The binder covered a patch of helices, loops and a short strand on a rhodanese-like domain-containing protein from Ruminococcus, where nonpolar side chains lay among charged groups and exposed backbone. All structures and binding effects described here were predicted by computation, not measured.

Target sequence: MSELEMISAKMLDAYRKRNDTLLIDLRSAEEYFRYHIPGARHIDYEDTEALFGLPKNKEIILYCERGASSMARAKEMAKSGYNVKSMIGGIHAYRADASH

Starting binder, a 93-residue minibinder: MIEEEIEKNLDKLPKEIAEVLREFVKVYAKKGPKKISKEAYEDILEQLLEAVKAGDVEAVYLIVAAIAKALGDPELVKLEKKLKKLVEKYLAQ

Structure prediction before any mutation:
């Protein structure tokens, strides 16, 4: 079984405040600039050069709109030795959570 | 209802895995909306449905594990551990 871990919005909030974490929004630039999770950097889902150029010594947390594409990309990155997690339900579920 | 759509697609999973997932979804439907917003519950359940429809046993487990950890409910955690063993066995074959 892969070493990829899916995490909840609550866990994401705990991780995004850490200095050793990179939070990556995989949605389009337009979606990102309209609203994104505080601290997120934008890397388009299709920009694999940028994604696979990220440091392997950081915790990388990916999210997308609803969770499917970020899980798919996270699986690929985990197989390549990245320390990566993906948020279930995406930013849609994150924003629907009463704490956000 | 997303729960009904999951039930309709359980035949895409190995029988033992499907049976544990069915029970997990029943518990999640009862307890999830009490712990997170209804909208977030539905979004997460929809992602689970997509994994079930794809027959993606590993994705199903990863989503279940995240739910169980997030809610911390003893019954969900017990079912997650049971599902983990079945999925590990299945993927090792």
């Amino acid at each position: 079984m892969s070493e990829l871990e899916m995490i909840s919005a609550k866990m994401l909030d705990a991780y995004r405040k850490r200095n050793d974490t990179l939070l990556i929004d995989l949605r389009s630039a337009e979606e990102y600039f309209r609203y994104h999770i505080p601290g997120a950097r934008h890397i388009d889902y299709e920009d694999t050069e940028a994604l696979f150029g990220l440091p392997k010594n950081k915790e990388i947390i990916l999210y997308c709109e609803r969770g499917a594409s970020s899980m798919a990309r996270a699986k690929e990155m985990a197989k390549s030795g990245y320390n990566v997690k993906s948020m279930i339900g995406g930013i849609h579920a994150y924003r629907a959570d009463a704490s956000h | 209802m997303i729960e009904e759509e999951i039930e309709k697609n359980l035949d895409k999973l190995p029988k033992e895995i499907a049976e544990v997932l069915r029970e997990f979804v029943k518990v999640y439907a009862k307890k999830g909306p009490k712990k997170i917003s209804k909208e977030a519950y539905e979004d997460i359940l929809e992602q689970l449905l997509e994994a079930v429809k794809a027959g993606d046993v590993e994705a199903v487990y990863l989503i279940v594990a995240a739910i169980a950890k997030a809610l911390g409910d003893p019954e969900l955690v017990k079912l997650e551990k049971k599902l983990k063993k079945l999925v590990e066995k299945y993927l090792a074959q």

At the start, binder helix 3 lay against target Arg66, Gly67 and the stretch from Ile88 to Ala93. Helix 4 met the target's N-terminal region, Met71 and Ile88, while helix 5 reached target Met1.

## Candidate 1: D43E + A54K

With D43E + A54K, predicted affinity worsened sharply. In binder helix 3, Glu43 kept aspartate's salt bridge to target Arg66 but lost its hydrogen bonds to His92 and the Ala93 backbone. Binder Ala66 also lost contact with target Ile7. Position 54 had no steady target contact before or after, and neither mutation could be singled out.

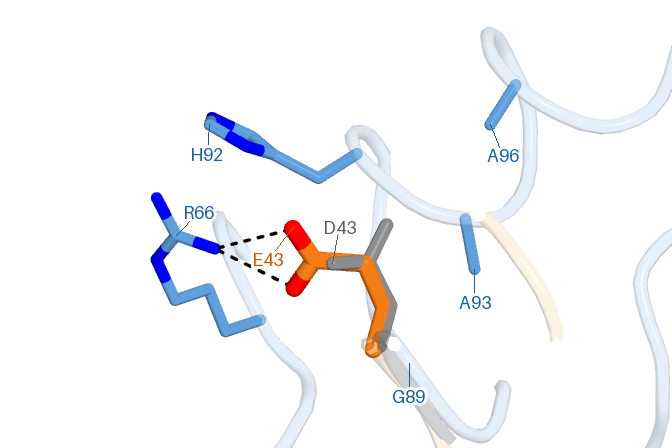
D43E near target Arg66, His92 and Ala93, with the old side chain gray, the new one orange and target residues blue. Here and below, any dashes link polar atoms that lie close in one sampled model; a bond that most other predictions lack is treated as absent in the text.

## Candidate 2: D43E + A70G

D43E + A70G was predicted to be about neutral for binding, and the starting design stayed in place. Glu43 again kept the salt bridge without the hydrogen bonds, while Gly70, in helix 4, only grazed the target, much as alanine had. New contacts from binder Glu39 to target Ala96 and binder Ile63 to target Ile88 may have offset the loss.

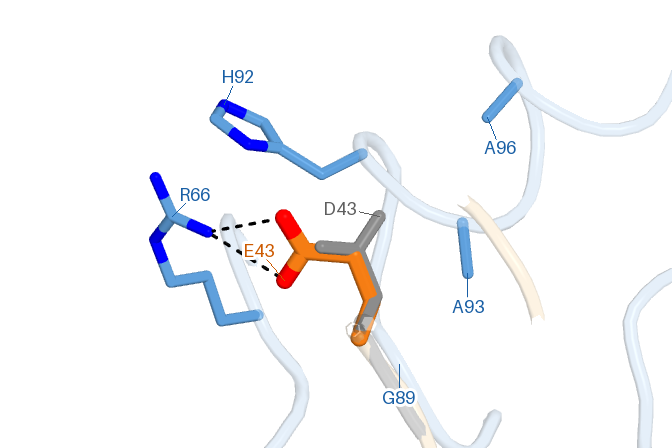
D43E beside target Arg66, His92, Ala93 and Ala96.

## Candidate 3: A40L + D56Y

The binder carrying A40L + D56Y greatly underperformed the start in predicted binding. Its Ala40 had rested on target Ala93, and its loop residue Asp56 had formed a salt bridge with target Lys75. No reliable bound structure emerged, so crowding by leucine and loss of the charge pair remained only possible explanations.

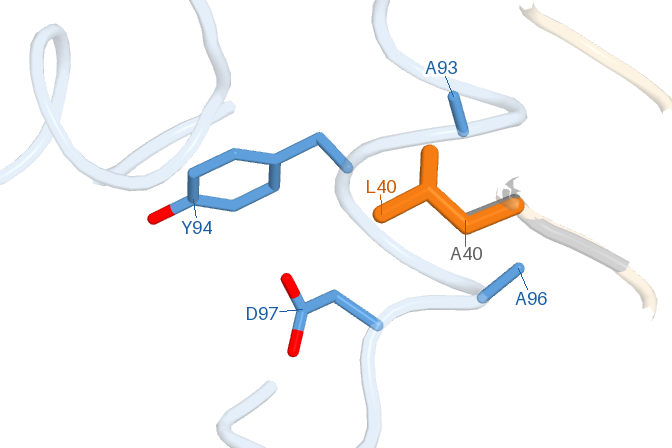
A40L laid onto the earlier pose, near target Ala93, Ala96 and Asp97.

## Candidate 4: Q47F + E88K

After Q47F + E88K, computed affinity fell steeply. Binder Gln47 had hydrogen-bonded to the backbone of target Gly67 and Gly89, which a phenylalanine side chain cannot do. Binder Glu88, in helix 5, had touched target Met1. The new complex was too uncertain to show what either replacement did.

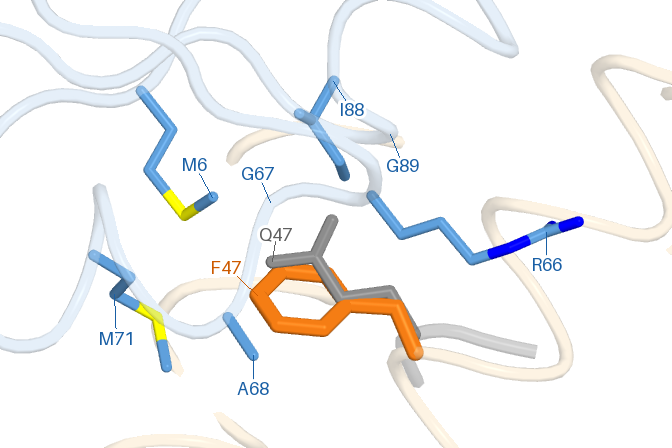
Q47F near target Gly67, Ile88 and Gly89.

## Candidate 5: A40M + E88I

Relative to the start, A40M + E88I was expected to be highly detrimental to binding. Binder Met40 met target Ala9 and Asp97 instead of Ala93, suggesting that the longer side chain did not fit where alanine had sat. Binder Ile88 still touched target Met1. Elsewhere, binder Ile36 gained contact with target Lys10, and binder Ala66 lost target Ile7.

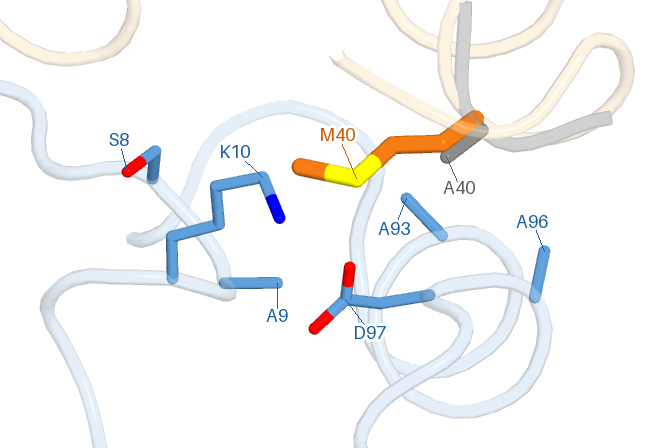
A40M among target Ala9, Ala93 and Asp97.

## Candidate 6: Q47W + A70T

With Q47W + A70T, the binder fell far short of the start in modelled binding and could not be placed with confidence. Tryptophan replaced the glutamine amide that had bonded to the target backbone, plausibly adding too much bulk there. Threonine also enlarged a position that had only brushed target Ser8.

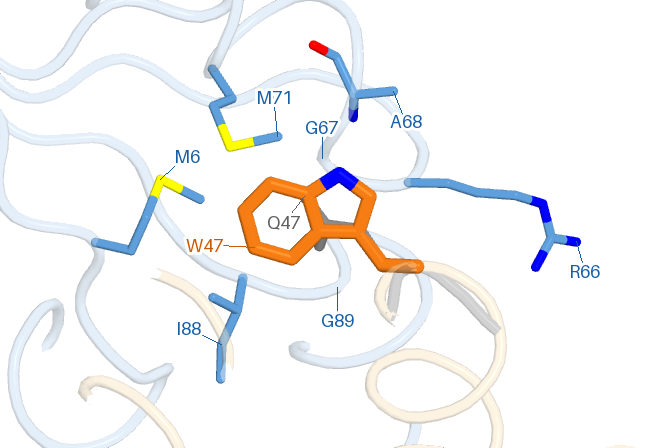
Q47W laid onto the earlier pose, beside target Gly67 and Gly89.

## Candidate 7: D43E + A51L

With D43E + A51L, predicted affinity improved. In binder helix 3, Ala51 had made no steady contact, whereas Leu51 reached target Met71, a flexible nonpolar partner well suited to leucine. Glu43 kept the salt bridge to target Arg66 and again gave up the hydrogen bonds.

Binder Ile36 gained a backbone hydrogen bond with target Ala98, and binder Ile44 and Ile63 picked up target Ala93 and Ile88, respectively, although binder Glu58 lost one hydrogen bond to target Ser2. Since earlier pairs containing D43E had brought no gain, leucine seemed the likelier contributor, but it was never tested alone. Both mutations were carried forward in the best design so far.

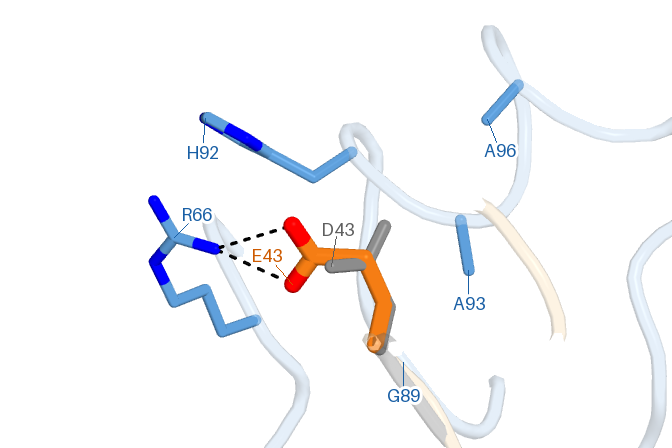
D43E facing target Arg66, His92 and Ala93.

## Candidate 8: I44A + E88R

I44A + E88R was predicted to harm binding severely relative to the best design so far. Binder Ile44 had nestled against target Ile88 and Ala93, and alanine probably left that space underfilled. Arginine also reversed the binder's charge beside target Met1. No dependable pose was available to separate these effects.

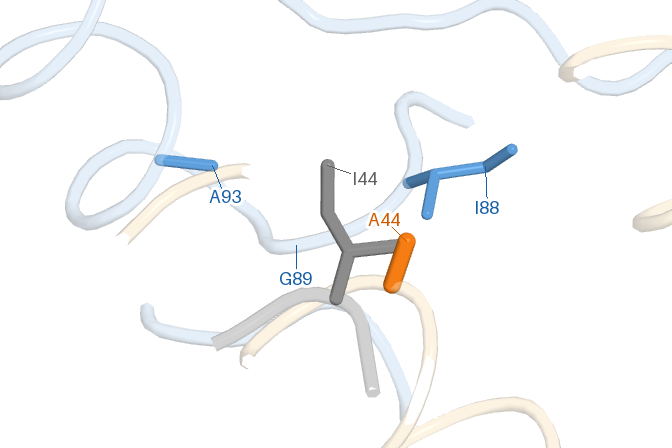
I44A near target Ile88, Gly89 and Ala93.

## Candidate 9: E39Q + E58A

The E39Q + E58A binder trailed the best design so far by a wide margin in computed binding. Its Glu39 had touched target Ala96, while its Glu58 had lain against target Met1 and Ser2, hydrogen-bonding to the latter's backbone. Losing that bond or two negative charges may have mattered, but the bound arrangement was unresolved.

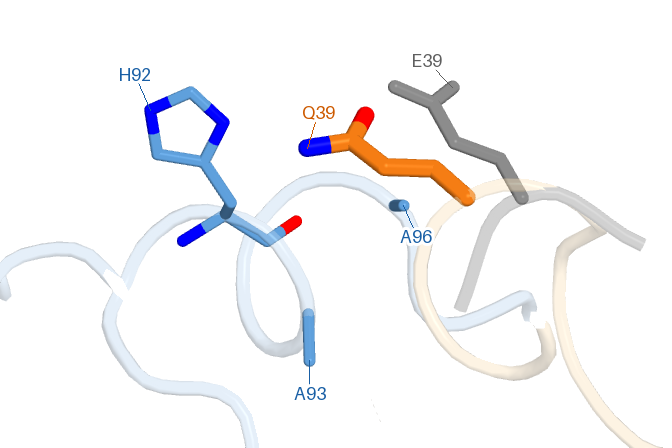
E39Q laid onto the earlier pose, near target His92, Ala93 and Ala96.

## Candidate 10: K84D + E88K

Following K84D + E88K, modelled affinity was much worse. In binder helix 5, Glu88 had leaned on target Met1 and Lys84 had skimmed it. Neither replacement held a steady target contact. The loss seemed small for so large a drop, and the contacts did not fully explain it.

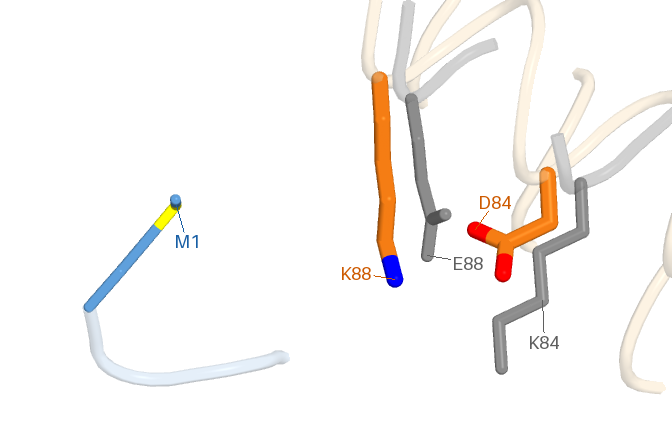
K84D + E88K with target Met1.

## Candidate 11: E39M + L91W

E39M + L91W was expected to be strongly detrimental to binding. Methionine removed a binder charge beside target Ala96, and tryptophan put a large ring where binder Leu91 had met target Met1. Without a trustworthy structure, the cause remained open.

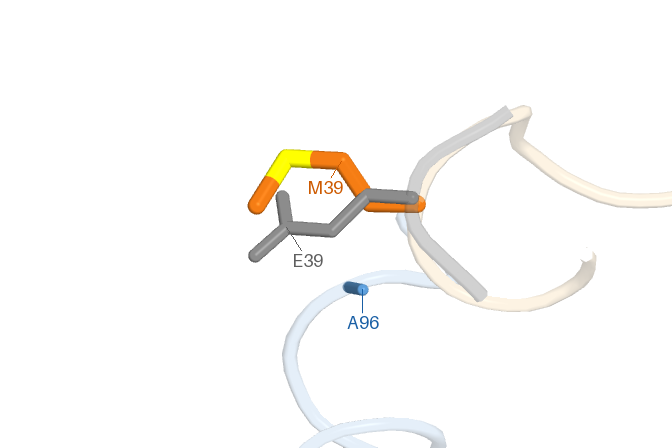
E39M beside target Ala96.

## Candidate 12: E58Y + I63E

Carrying E58Y + I63E, the binder was predicted to perform far below the best design so far, and its placement was uncertain. Binder Ile63 had contacted target Ile88, a nonpolar setting where burying a carboxylate would probably be costly. Tyr58 may also have forfeited glutamate's hydrogen bond to the backbone of target Ser2.

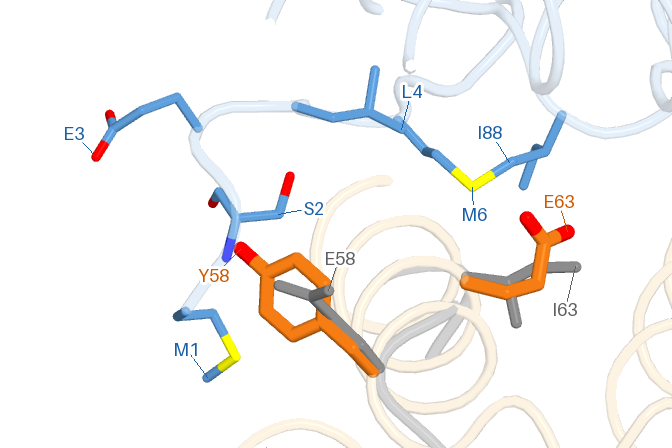
E58Y + I63E laid onto the earlier pose, with target Met1, Ser2, Met6 and Ile88.

## Candidate 13: K69N + E88P

With K69N + E88P, computed affinity dropped heavily. The long side chain of binder Lys69 had lain against target Met11, perhaps beyond asparagine's reach. Proline, which lacks a backbone amide hydrogen, could have distorted helix 5 near target Met1. No reliable complex emerged to check either idea.

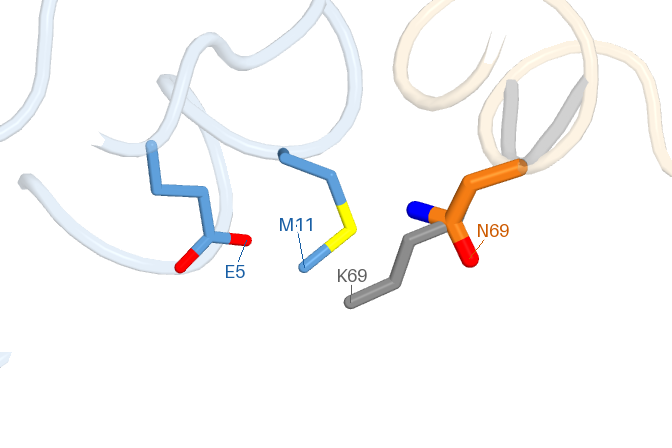
K69N laid onto the earlier pose, near target Glu5 and Met11.

## Candidate 14: K35L + E43W

K35L + E43W was predicted to be very damaging to binding. Binder Trp43 touched target Arg66 and Gly89 but gave up the salt bridge and the contacts with His92 and Ala93. In helix 2, Leu35 lost lysine's faint contact with target Ala98. Binder Asp56, Leu62 and Ile63 also parted from target Lys75, Met6 and Ile88, respectively, suggesting a disturbance across the interface.

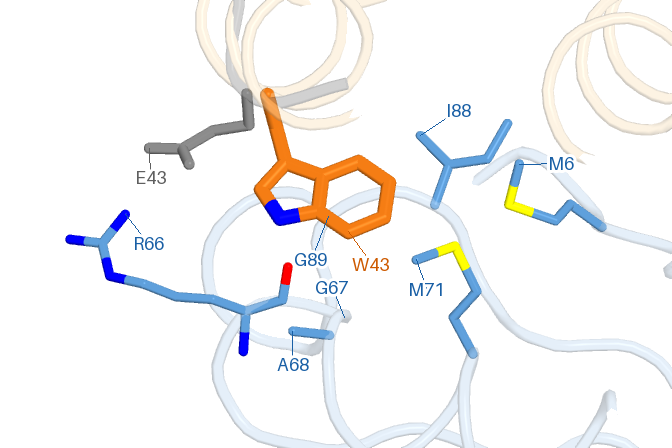
E43W with the old binder laid onto the new pose, near target Arg66 and Gly89.

## Candidate 15: E58I + K69Y

The E58I + K69Y binder greatly underperformed the best design so far in modelled binding. Both mutations removed charges from helix 4. An isoleucine side chain could not hydrogen-bond to target Ser2, and tyrosine may have fitted poorly against target Met11, although the geometry was too uncertain to tell.

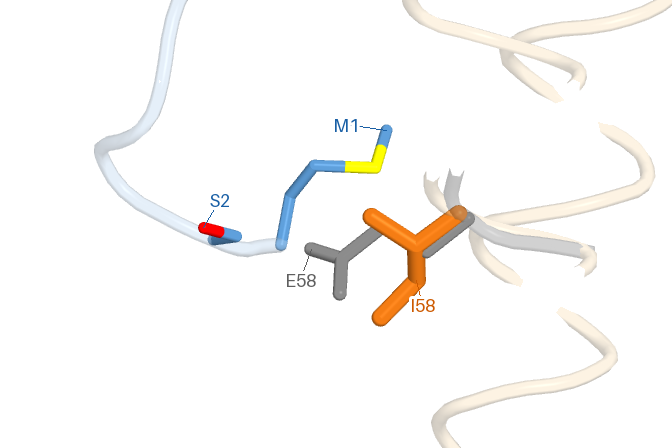
E58I laid onto the earlier pose, beside target Met1 and Ser2.

## Candidate 16: I63V + A70G

After I63V + A70G, predicted affinity rose. Both mutations trimmed helix 4. Binder Val63 kept the nonpolar contact with target Ile88, while Gly70 grazed target Met11 as well as Ser8 and Lys10. Binder Ala40 gained contact with target Asp97. Smaller residues may have let the helices settle more comfortably, but neither mutation was isolated, and A70G had earlier belonged to a neutral pair. Both were kept.

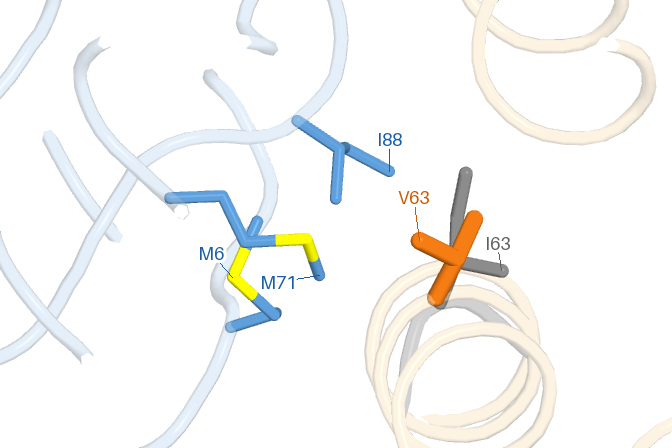
I63V among target Met6, Met71 and Ile88.

## What the target wanted

Candidate 16, carrying D43E + A51L + I63V + A70G, was the best overall and was predicted to bind far better than the start.

Final sequence: MIEEEIEKNLDKLPKEIAEVLREFVKVYAKKGPKKISKEAYEEILEQLLELVKAGDVEAVYLVVAAIAKGLGDPELVKLEKKLKKLVEKYLAQ

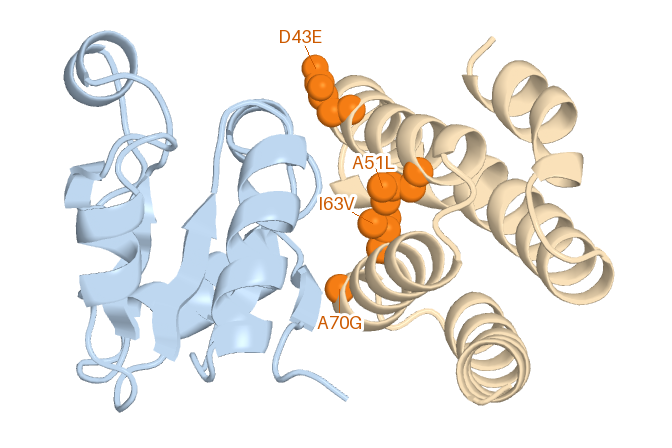
The final complex, with the target pale blue, the binder pale orange and side chains that differ from the start as orange spheres.

The predictions favored a nonpolar center of modest side chains: binder Ile44, Val63 and Ala66 against target Ile88, binder Leu51 and Ala59 against target Met71, and binder Leu62 against target Leu4 and Met6. They also favored small residues at binder positions 40 and 70.

Around that center, the preferred design paired binder Glu43, Asp56 and Lys69 with the opposite charges of target Arg66, Lys75 and Glu5. It also hydrogen-bonded to the target backbone, through binder Gln47 at Gly67 and Gly89, binder Ser37 at Ala96, and the backbone of binder Ile36 at Ala98.

The predictions argued against bulk at binder position 40, aromatic rings at 43 or 47, truncation at 44, charge at 63, and loss of charge at 56 or 69. Every candidate that replaced binder Glu58 or Glu88 also fared far worse, although neither was among the final steady contacts. Because mutations came in pairs, each single-position preference remained an inference.